Designing a nanobody against a DUF5348 protein

A phenylalanine on a beta strand sits in the middle of the site this nanobody faces, its aromatic ring surrounded by binder side chains. It belongs to a DUF5348 domain-containing protein from Paenibacillaceae, and the target sequence here may be just one domain of that protein. No experiments stand behind what follows: the structures and binding effects are all computational predictions.

Target sequence: MIGQWNKMTYDRDAACWVVQLVGGVYGLHCGEFMEIRVGDRGIPCRLELDRDWYVVMREACFYLRKKDYYQVKI

Starting nanobody: QVQLVEYGGGSVQAGGYLRLSCVASGSISSIIATGWYRQAPGKERELVASIESGGKTYYADSVKGRFTISRDNAKNTVYLQMNSLKPEDTAVYYCAALVDSDDGGVYWGQGTQVTVSS

Structure prediction before any mutation:
């Protein structure tokens, strides 16, 4: 288990992504800066919402899948 | 690798204005976005405005039309012009940079207090 990464999941009642932190749950808003884990690397990105949620990084973007969870640093 | 220092915080009356500055140093060519967050007492931190290296801007709904983010590349400085200030804008404002490098991630300044009295 990676101790410095935090779990990001979609909260359907709040209609936003949330991050589990020590001491509480942090709700993410459109435009948030974060680092998202892809494989063994953390990639700096920005959380965006148009029709669906996606992350934007220097050379790519991809849509988030609401049934999945992701590991992030905020 | 990136250091951020905020300037320009202070106390003003409602309806007033302030301009915050965020000066970046270090490996600044790796910065792909810079933004301002704020955190008021008893509230979660929120993104206020950001500017991408390409110039695209984002604003929270609560500040649209009142706040303007801009960048001076010659000074490695990002500004937040805050007009028509309200007591609800009272918060600690943090500069943040999204850095794409080996030691990348999100870098934070120390914060600057903005207090708006009625």
């Amino acid at each position: 288990m990676i101790g410095q990464w935090n779990k990001m999941t979609y909260d359907r009642d709040a209609a936003c992504w949330v991050v589990q932190l020590v001491g509480g749950v942090y709700g993410l808003h459109c435009g948030e800066f974060m680092e998202i884990r892809v494989g063994d690397r953390g990639i700096p990105c920005r959380l965006e919402l148009d029709r669906d949620w996606y992350v934007v990084m220097r050379e790519a973007c991809f849509y988030l899948r609401k049934k999945d969870y992701y590991q992030v640093k905020i | 690798q990136v250091q951020l220092v905020e300037y320009g915080g202070g106390s003003v009356q409602a309806g007033g204005y302030l301009r915050l500055s965020c000066v970046a140093s270090g490996s600044i060519s790796s910065i792909i976005a810079t933004g301002w967050y704020r955190q008021a007492p008893g509230k979660e931190r929120e993104l206020v405005a950001s500017i991408e290296s390409g110039g695209k801007t984002y604003y929270a709904d609560s500040v649209k039309g009142r706040f303007t983010i801009s960048r001076d590349n010659a000074k490695n400085t990002v500004y937040l012009q805050m007009n028509s200030l309200k007591p609800e804008d009272t918060a600690v404002y943090y500069c943040a940079a999204l850095v794409d490098s080996d030691d990348g991630g999100v870098y934070w300044g120390q914060g600057t207090q903005v207090t708006v009295s009625s």

Residues are numbered sequentially along each chain, without an antibody numbering scheme. That central ring is the target's Phe33, touched by the binder's Ala33, Ser50, Ala96, Leu98 and Val106. The binder also forms salt bridges, from Glu52 to target Arg46 and from Asp100 to target Arg58.

A script chooses the mutations, all in the nanobody. Each variant is compared with the parent sequence, the best design so far, and its mutations carry forward only if it becomes the new parent.

The first variant combines S29Y and D100R, and predicted binding is much weaker. In the parent, the binder's CDR1 Ser29 only grazes target Arg58, while CDR3 Asp100 pairs with it. The variant cannot be placed on the target with confidence. Putting one arginine opposite another plausibly turns attraction into repulsion, although the tyrosine may contribute too.

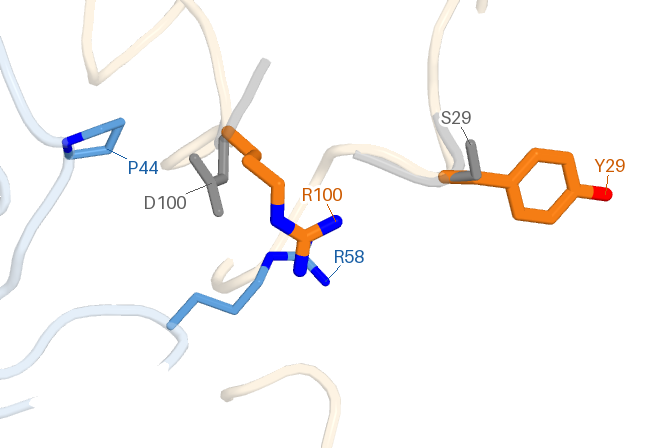
D100R and S29Y overlaid on the parent's pose near target Pro44 and Arg58, with old side chains gray, new ones orange and target residues blue. Dashes in these pictures mark polar contacts in a single prediction; the discussion ignores those that don't recur across predictions.

D100Y with G105L is predicted to be very damaging, and yields no reliable binding geometry. Tyrosine cannot reproduce the aspartate's salt bridge to target Arg58. Leucine, meanwhile, adds bulk to CDR3 where the binder's Gly105 lightly brushed target Glu35 and Pro44. Either change could be responsible.

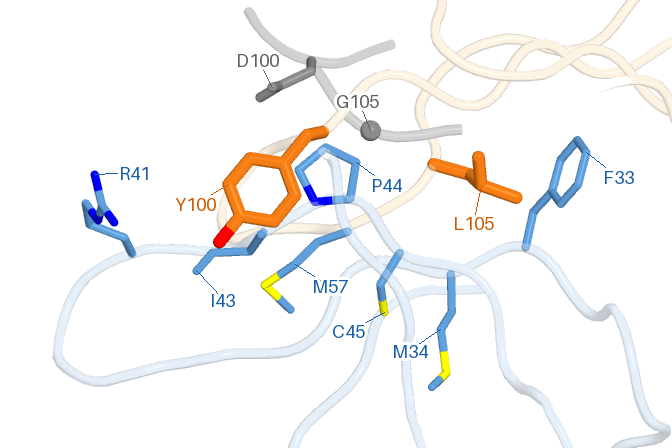
D100Y and G105L overlaid on the parent's pose, with target residues including Phe33, Met34 and Pro44.

Pairing E52I in CDR2 with D100L makes predicted binding far weaker. Both acidic side chains become hydrocarbons, which offer no charge to the target's Arg46 and Arg58. Losing those salt bridges together may explain why no convincing complex emerges.

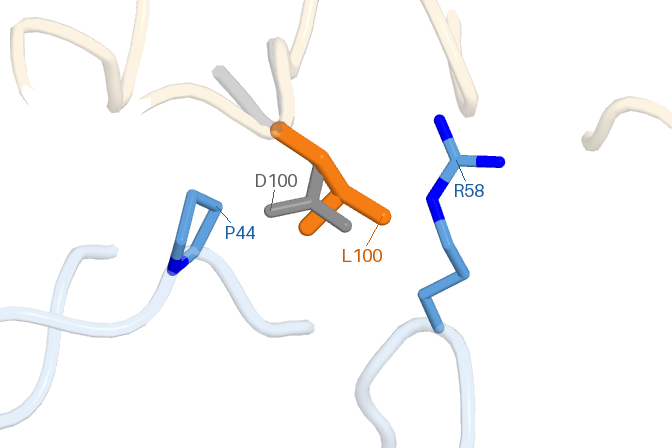
D100L overlaid on the parent's pose beside target Pro44 and Arg58.

With A96L and D100T, predicted binding again drops sharply. The binder's small Ala96, at the base of CDR3, lay against target Phe33, and leucine may not fit there. Threonine is polar but cannot form a salt bridge with target Arg58. The variant's placement is uncertain. These losses all involve Asp100, suggesting that its charge matters, but each includes another mutation.

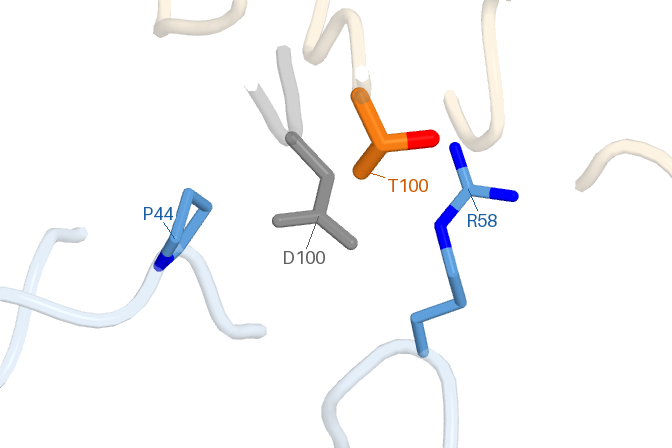
D100T overlaid on the parent's pose, with target Pro44 and Arg58.

The CDR2 pair E52Y and Y58Q is predicted to be tolerated, with no clear gain. The binder's Glu52 paired with target Arg46 but also sat near the like charge of target Glu48. Tyr52 hydrogen bonds to both and still rests against the arginine. Binder Gln58 trades the old tyrosine's contacts with target Cys30 for a hydrogen bond to Glu48, and binder Ile32 now meets target Arg58. Gains and losses appear to balance, and the parent stays.

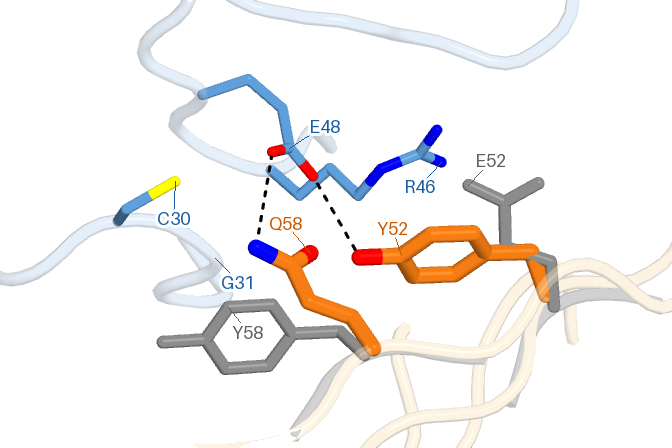
E52Y and Y58Q with target Cys30, Gly31, Arg46 and Glu48.

V106W, in CDR3, is predicted to be highly damaging. The binder's valine nestled against target Phe33 and Met34, whereas the tryptophan variant finds no dependable pose. The surface is hydrophobic, but an indole ring is probably too large for the space.

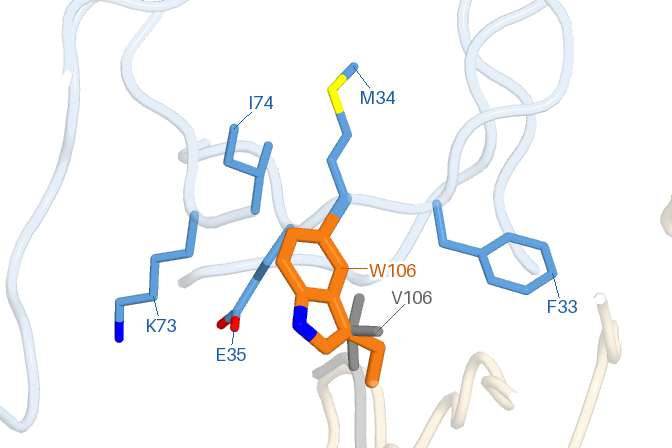
V106W with target residues including Phe33, Met34 and Ile74.

For E52D with Y58N, predicted binding is stronger. The binder's shorter Asp52 keeps the salt bridge to target Arg46 and no longer sits close to target Glu48. Binder Asn58 gives up the tyrosine's hydrogen bond to the target's Cys30 backbone, instead touching Gly31 and hydrogen bonding to Glu48. Framework Leu47 also gains contact with target Glu32. The pair seems to suit these neighboring opposite charges, though neither mutation can be credited alone. Both enter the parent sequence.

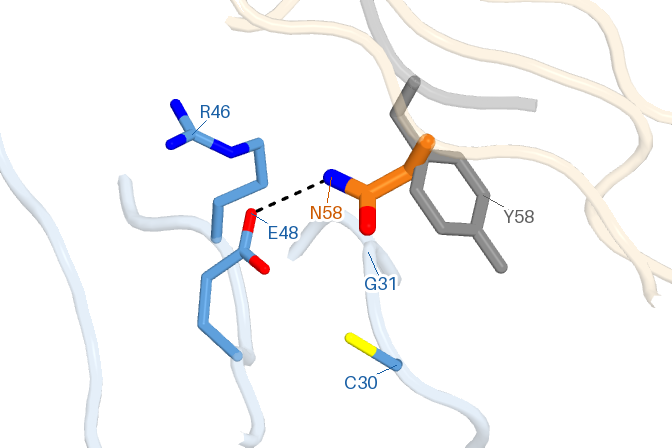
Y58N with target Cys30, Gly31, Arg46 and Glu48.

G105I on its own leaves predicted binding much weaker. The binder's glycine made only glancing contact with target Glu35 and Pro44, and with isoleucine the complex is no longer modelled with confidence. As with the earlier leucine, the side chain may lack room, or CDR3 may need glycine's backbone freedom.

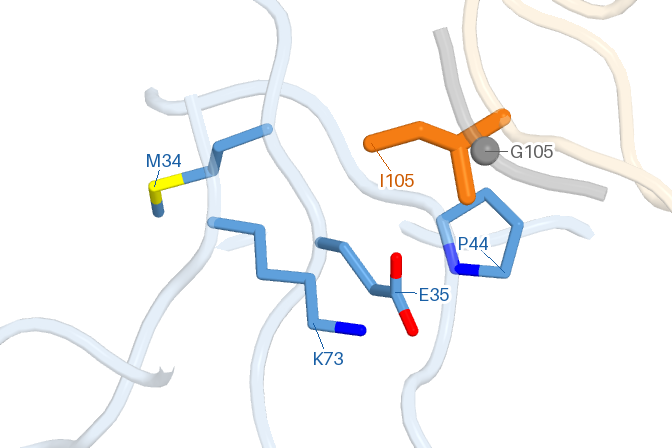
G105I with target Met34, Glu35, Pro44 and Lys73.

One position earlier, G104A leaves predicted binding essentially unchanged. The binder's Gly104 hardly reached target Glu35 and Pro44. Alanine's methyl group settles against that proline, which binder Asp100 now touches too. The extra contact brings no clear benefit, so the parent is retained.

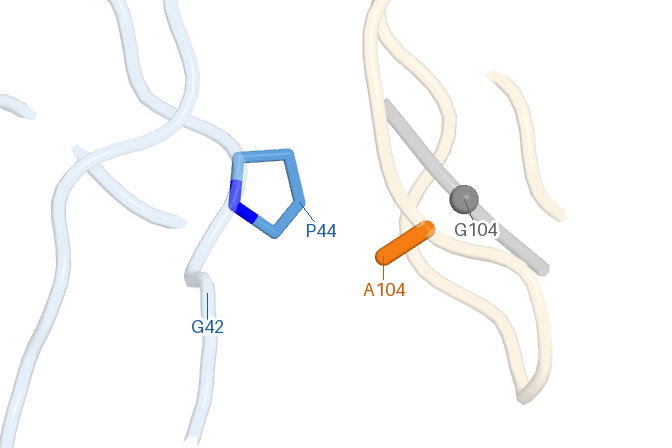
G104A beside target Gly42 and Pro44.

Together, I32M and L98I are predicted to be very damaging. In CDR1, binder Met32 keeps the isoleucine's contact with target Arg58 and adds target Met57. In CDR3, Ile98 still touches target Phe33 and Pro44 but exchanges Cys45 for Arg46, while framework Tyr37 gains contact with the Phe33 ring. These contacts do not explain so large a loss.

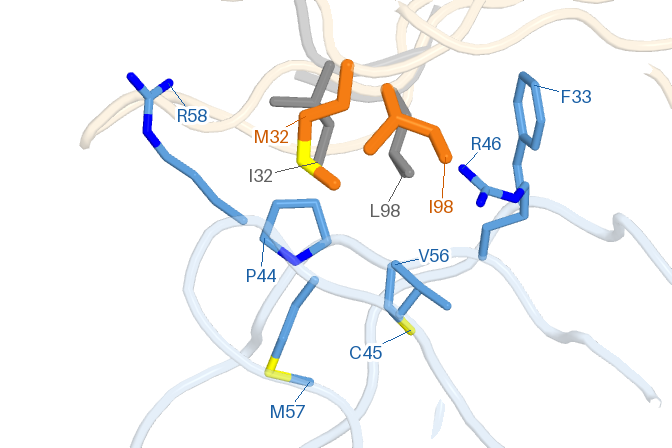
L98I and I32M with target residues including Phe33, Pro44, Cys45, Met57 and Arg58.

Predicted binding is also far weaker with L98F alone. The binder's leucine fitted among target Phe33, Pro44 and Cys45, and the variant has no trustworthy placement. A broad, rigid ring is probably the wrong shape here, despite being hydrophobic.

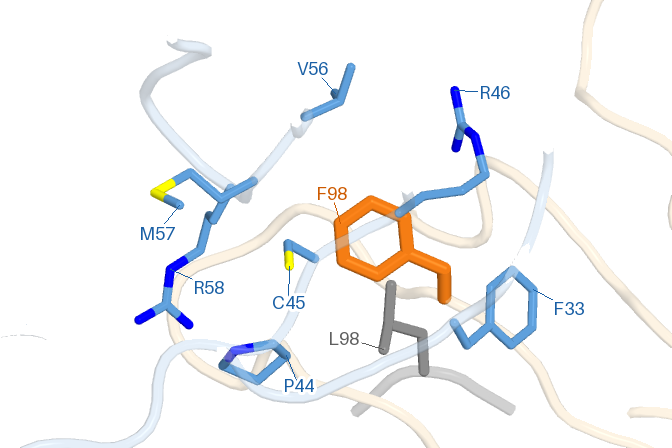
L98F with target residues including Phe33, Pro44 and Cys45.

V106I is predicted to be advantageous. The binder's isoleucine preserves valine's contacts with target Phe33 and Met34 and extends to Ile74, the target's last residue. One additional carbon seems to fill hydrophobic space that tryptophan would overfill. This variant becomes the parent sequence.

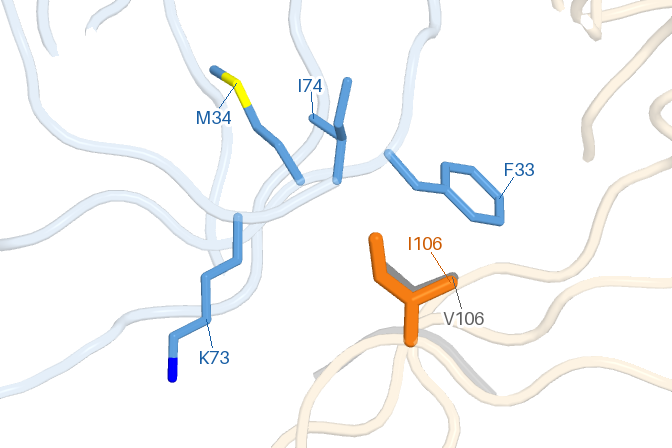
V106I with target Phe33, Met34, Lys73 and Ile74.

D52K weakens predicted binding greatly. The binder's aspartate formed a salt bridge with target Arg46, and lysine brings a positive charge to that spot. No well-defined complex results. Repulsion is a likely cause, since the neutral tyrosine was accommodated here in an earlier pair.

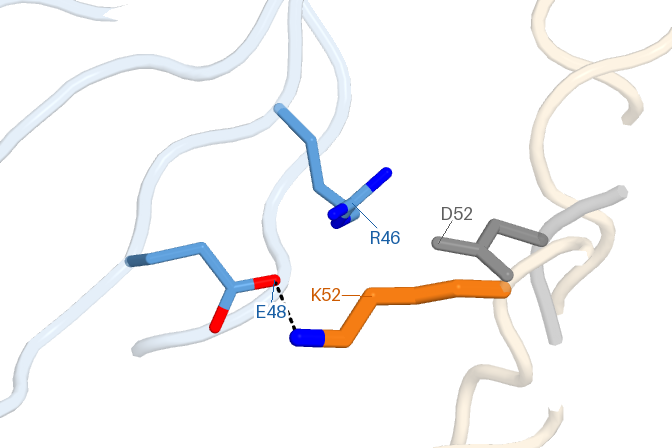
D52K with target Arg46 and Glu48.

Combining L98I with G104A gives much weaker predicted binding. Binder Ile98 retains leucine's contacts with target Phe33, Pro44 and Cys45 and adds Arg46. Binder Ala104 meets target Pro44, and framework Tyr37 again touches target Phe33. The contacts offer no explanation. Because G104A was tolerated in an earlier parent, suspicion falls on L98I, whose branching next to the backbone may strain the loop.

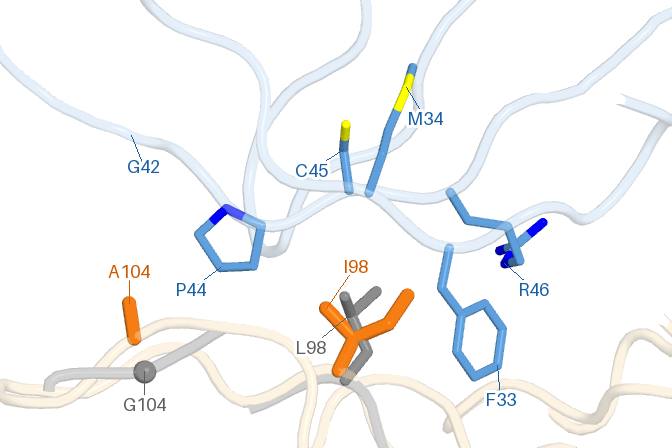
L98I and G104A with target residues including Phe33, Pro44, Cys45 and Arg46.

S50Q with G104A makes predicted binding stronger. In CDR2, the binder's Ser50 touched only target Phe33, while the longer glutamine also reaches Gly31 and Arg46. Binder Ala104 lies against target Pro44 as before. Nearby, binder Asn58 gains a hydrogen bond to target Arg46, and binder Lys56 loses a salt bridge with target Glu48. Glutamine's reach is the likelier source of the gain, though S50Q is never tried alone. Both mutations join the parent sequence.

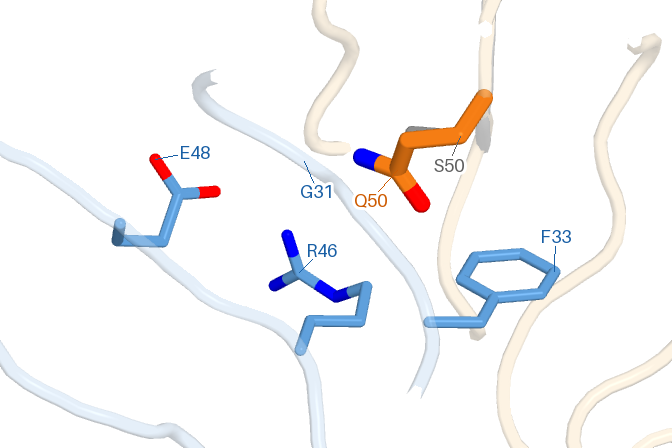
S50Q with target Gly31, Phe33, Arg46 and Glu48.

S53I is predicted to be tolerated, making little difference. Neither serine nor isoleucine at this CDR2 position keeps a consistent contact with the target, so the added hydrophobic surface apparently has nothing to engage. The parent keeps its serine.

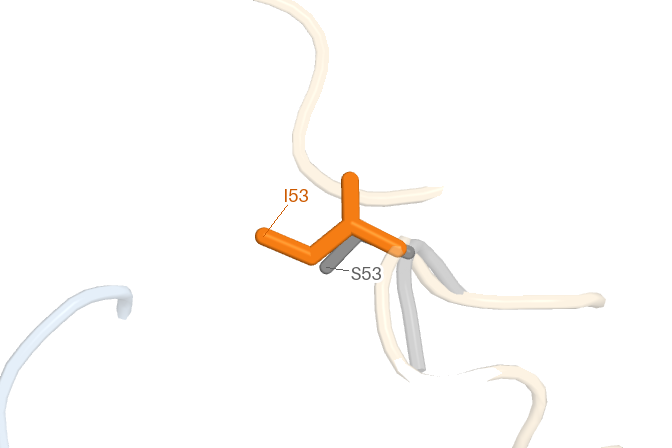
S53I, with no target residue close enough to be drawn.

With A97L in CDR3, predicted binding falls steeply. The binder's alanine only skimmed target Phe33, yet the leucine variant cannot be positioned reliably. That slight contact says little about the cause. The larger side chain may disturb binder Ala96 and Leu98 on either side, both of which lean on the ring.

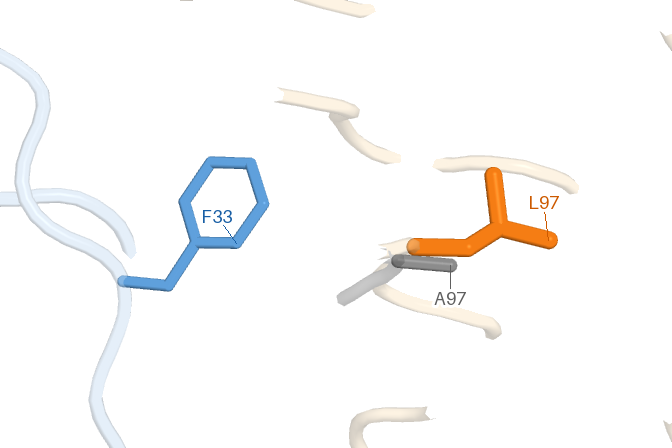
A97L overlaid on the parent's pose beside target Phe33.

S29Q and A104R together are predicted to be strongly damaging. Binder Gln29 grazes target Arg58 just as serine did. Binder Arg104 keeps alanine's contact with target Pro44 and hydrogen bonds to the target's Gly42 backbone, but it brings a positive charge close to target Arg41. The hydrogen bond from binder Asn58 to target Arg46 also disappears. Repulsion may outweigh the new bond, although the mutations are not separated.

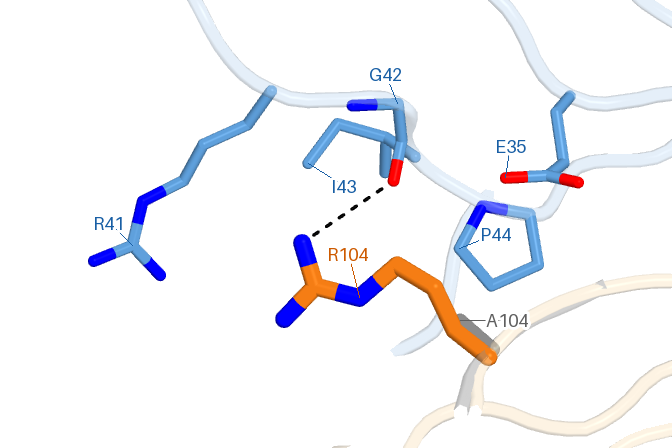
A104R with target residues including Arg41, Gly42 and Pro44.

A33P with L98F gives far weaker predicted binding and no credible pose. In the parent, the binder's CDR1 Ala33 touches target Phe33 and Arg46, and proline could distort its backbone. However, replacing binder Leu98 with phenylalanine beside target Phe33, Pro44 and Cys45 was already very damaging, so proline's own effect remains unknown.

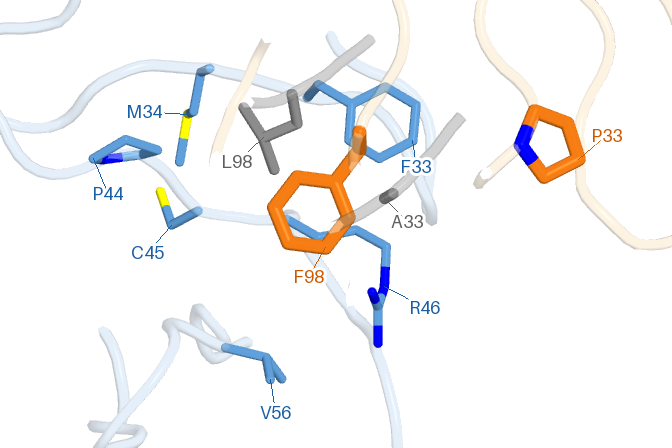
L98F and A33P with target residues including Phe33, Pro44, Cys45 and Arg46.

The best design overall carries S50Q, E52D, Y58N, G104A and V106I. Its predicted binding is much stronger than that of the starting nanobody, and its interface is modelled with moderate confidence.

Final nanobody: QVQLVEYGGGSVQAGGYLRLSCVASGSISSIIATGWYRQAPGKERELVAQIDSGGKTNYADSVKGRFTISRDNAKNTVYLQMNSLKPEDTAVYYCAALVDSDDAGIYWGQGTQVTVSS

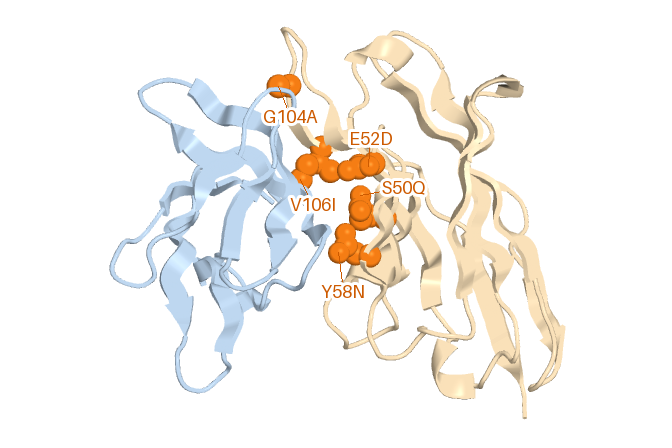
The final complex, with the target pale blue, the binder pale orange and side chains that differ from the start shown as orange spheres.

For this target, the predictions favor a closely fitted cover over its Phe33. On the binder, that means small alanines at 33, 96 and 97, leucine at 98, and isoleucine at 106 reaching toward target Met34 and Ile74. Framework contacts persist from start to finish: binder Tyr37 hydrogen bonds to target Glu32 and the Phe33 backbone, the backbone of binder Arg45 bonds to target Tyr26, and binder Leu47 rests against target Gly31.

Around that center, the predictions favor aspartates at binder positions 52 and 100, facing target Arg46 and Arg58, along with neutral amides at 50 and 58 near target Gly31, Arg46 and Glu48. Much of that support comes from paired mutations. Binder position 104 accepts glycine or alanine, while 105 is best left as glycine. The predictions argue against positive charges at binder positions 52, 100 and probably 104, added bulk at 97 or 105, tryptophan at 106, and phenylalanine or even isoleucine in place of Leu98.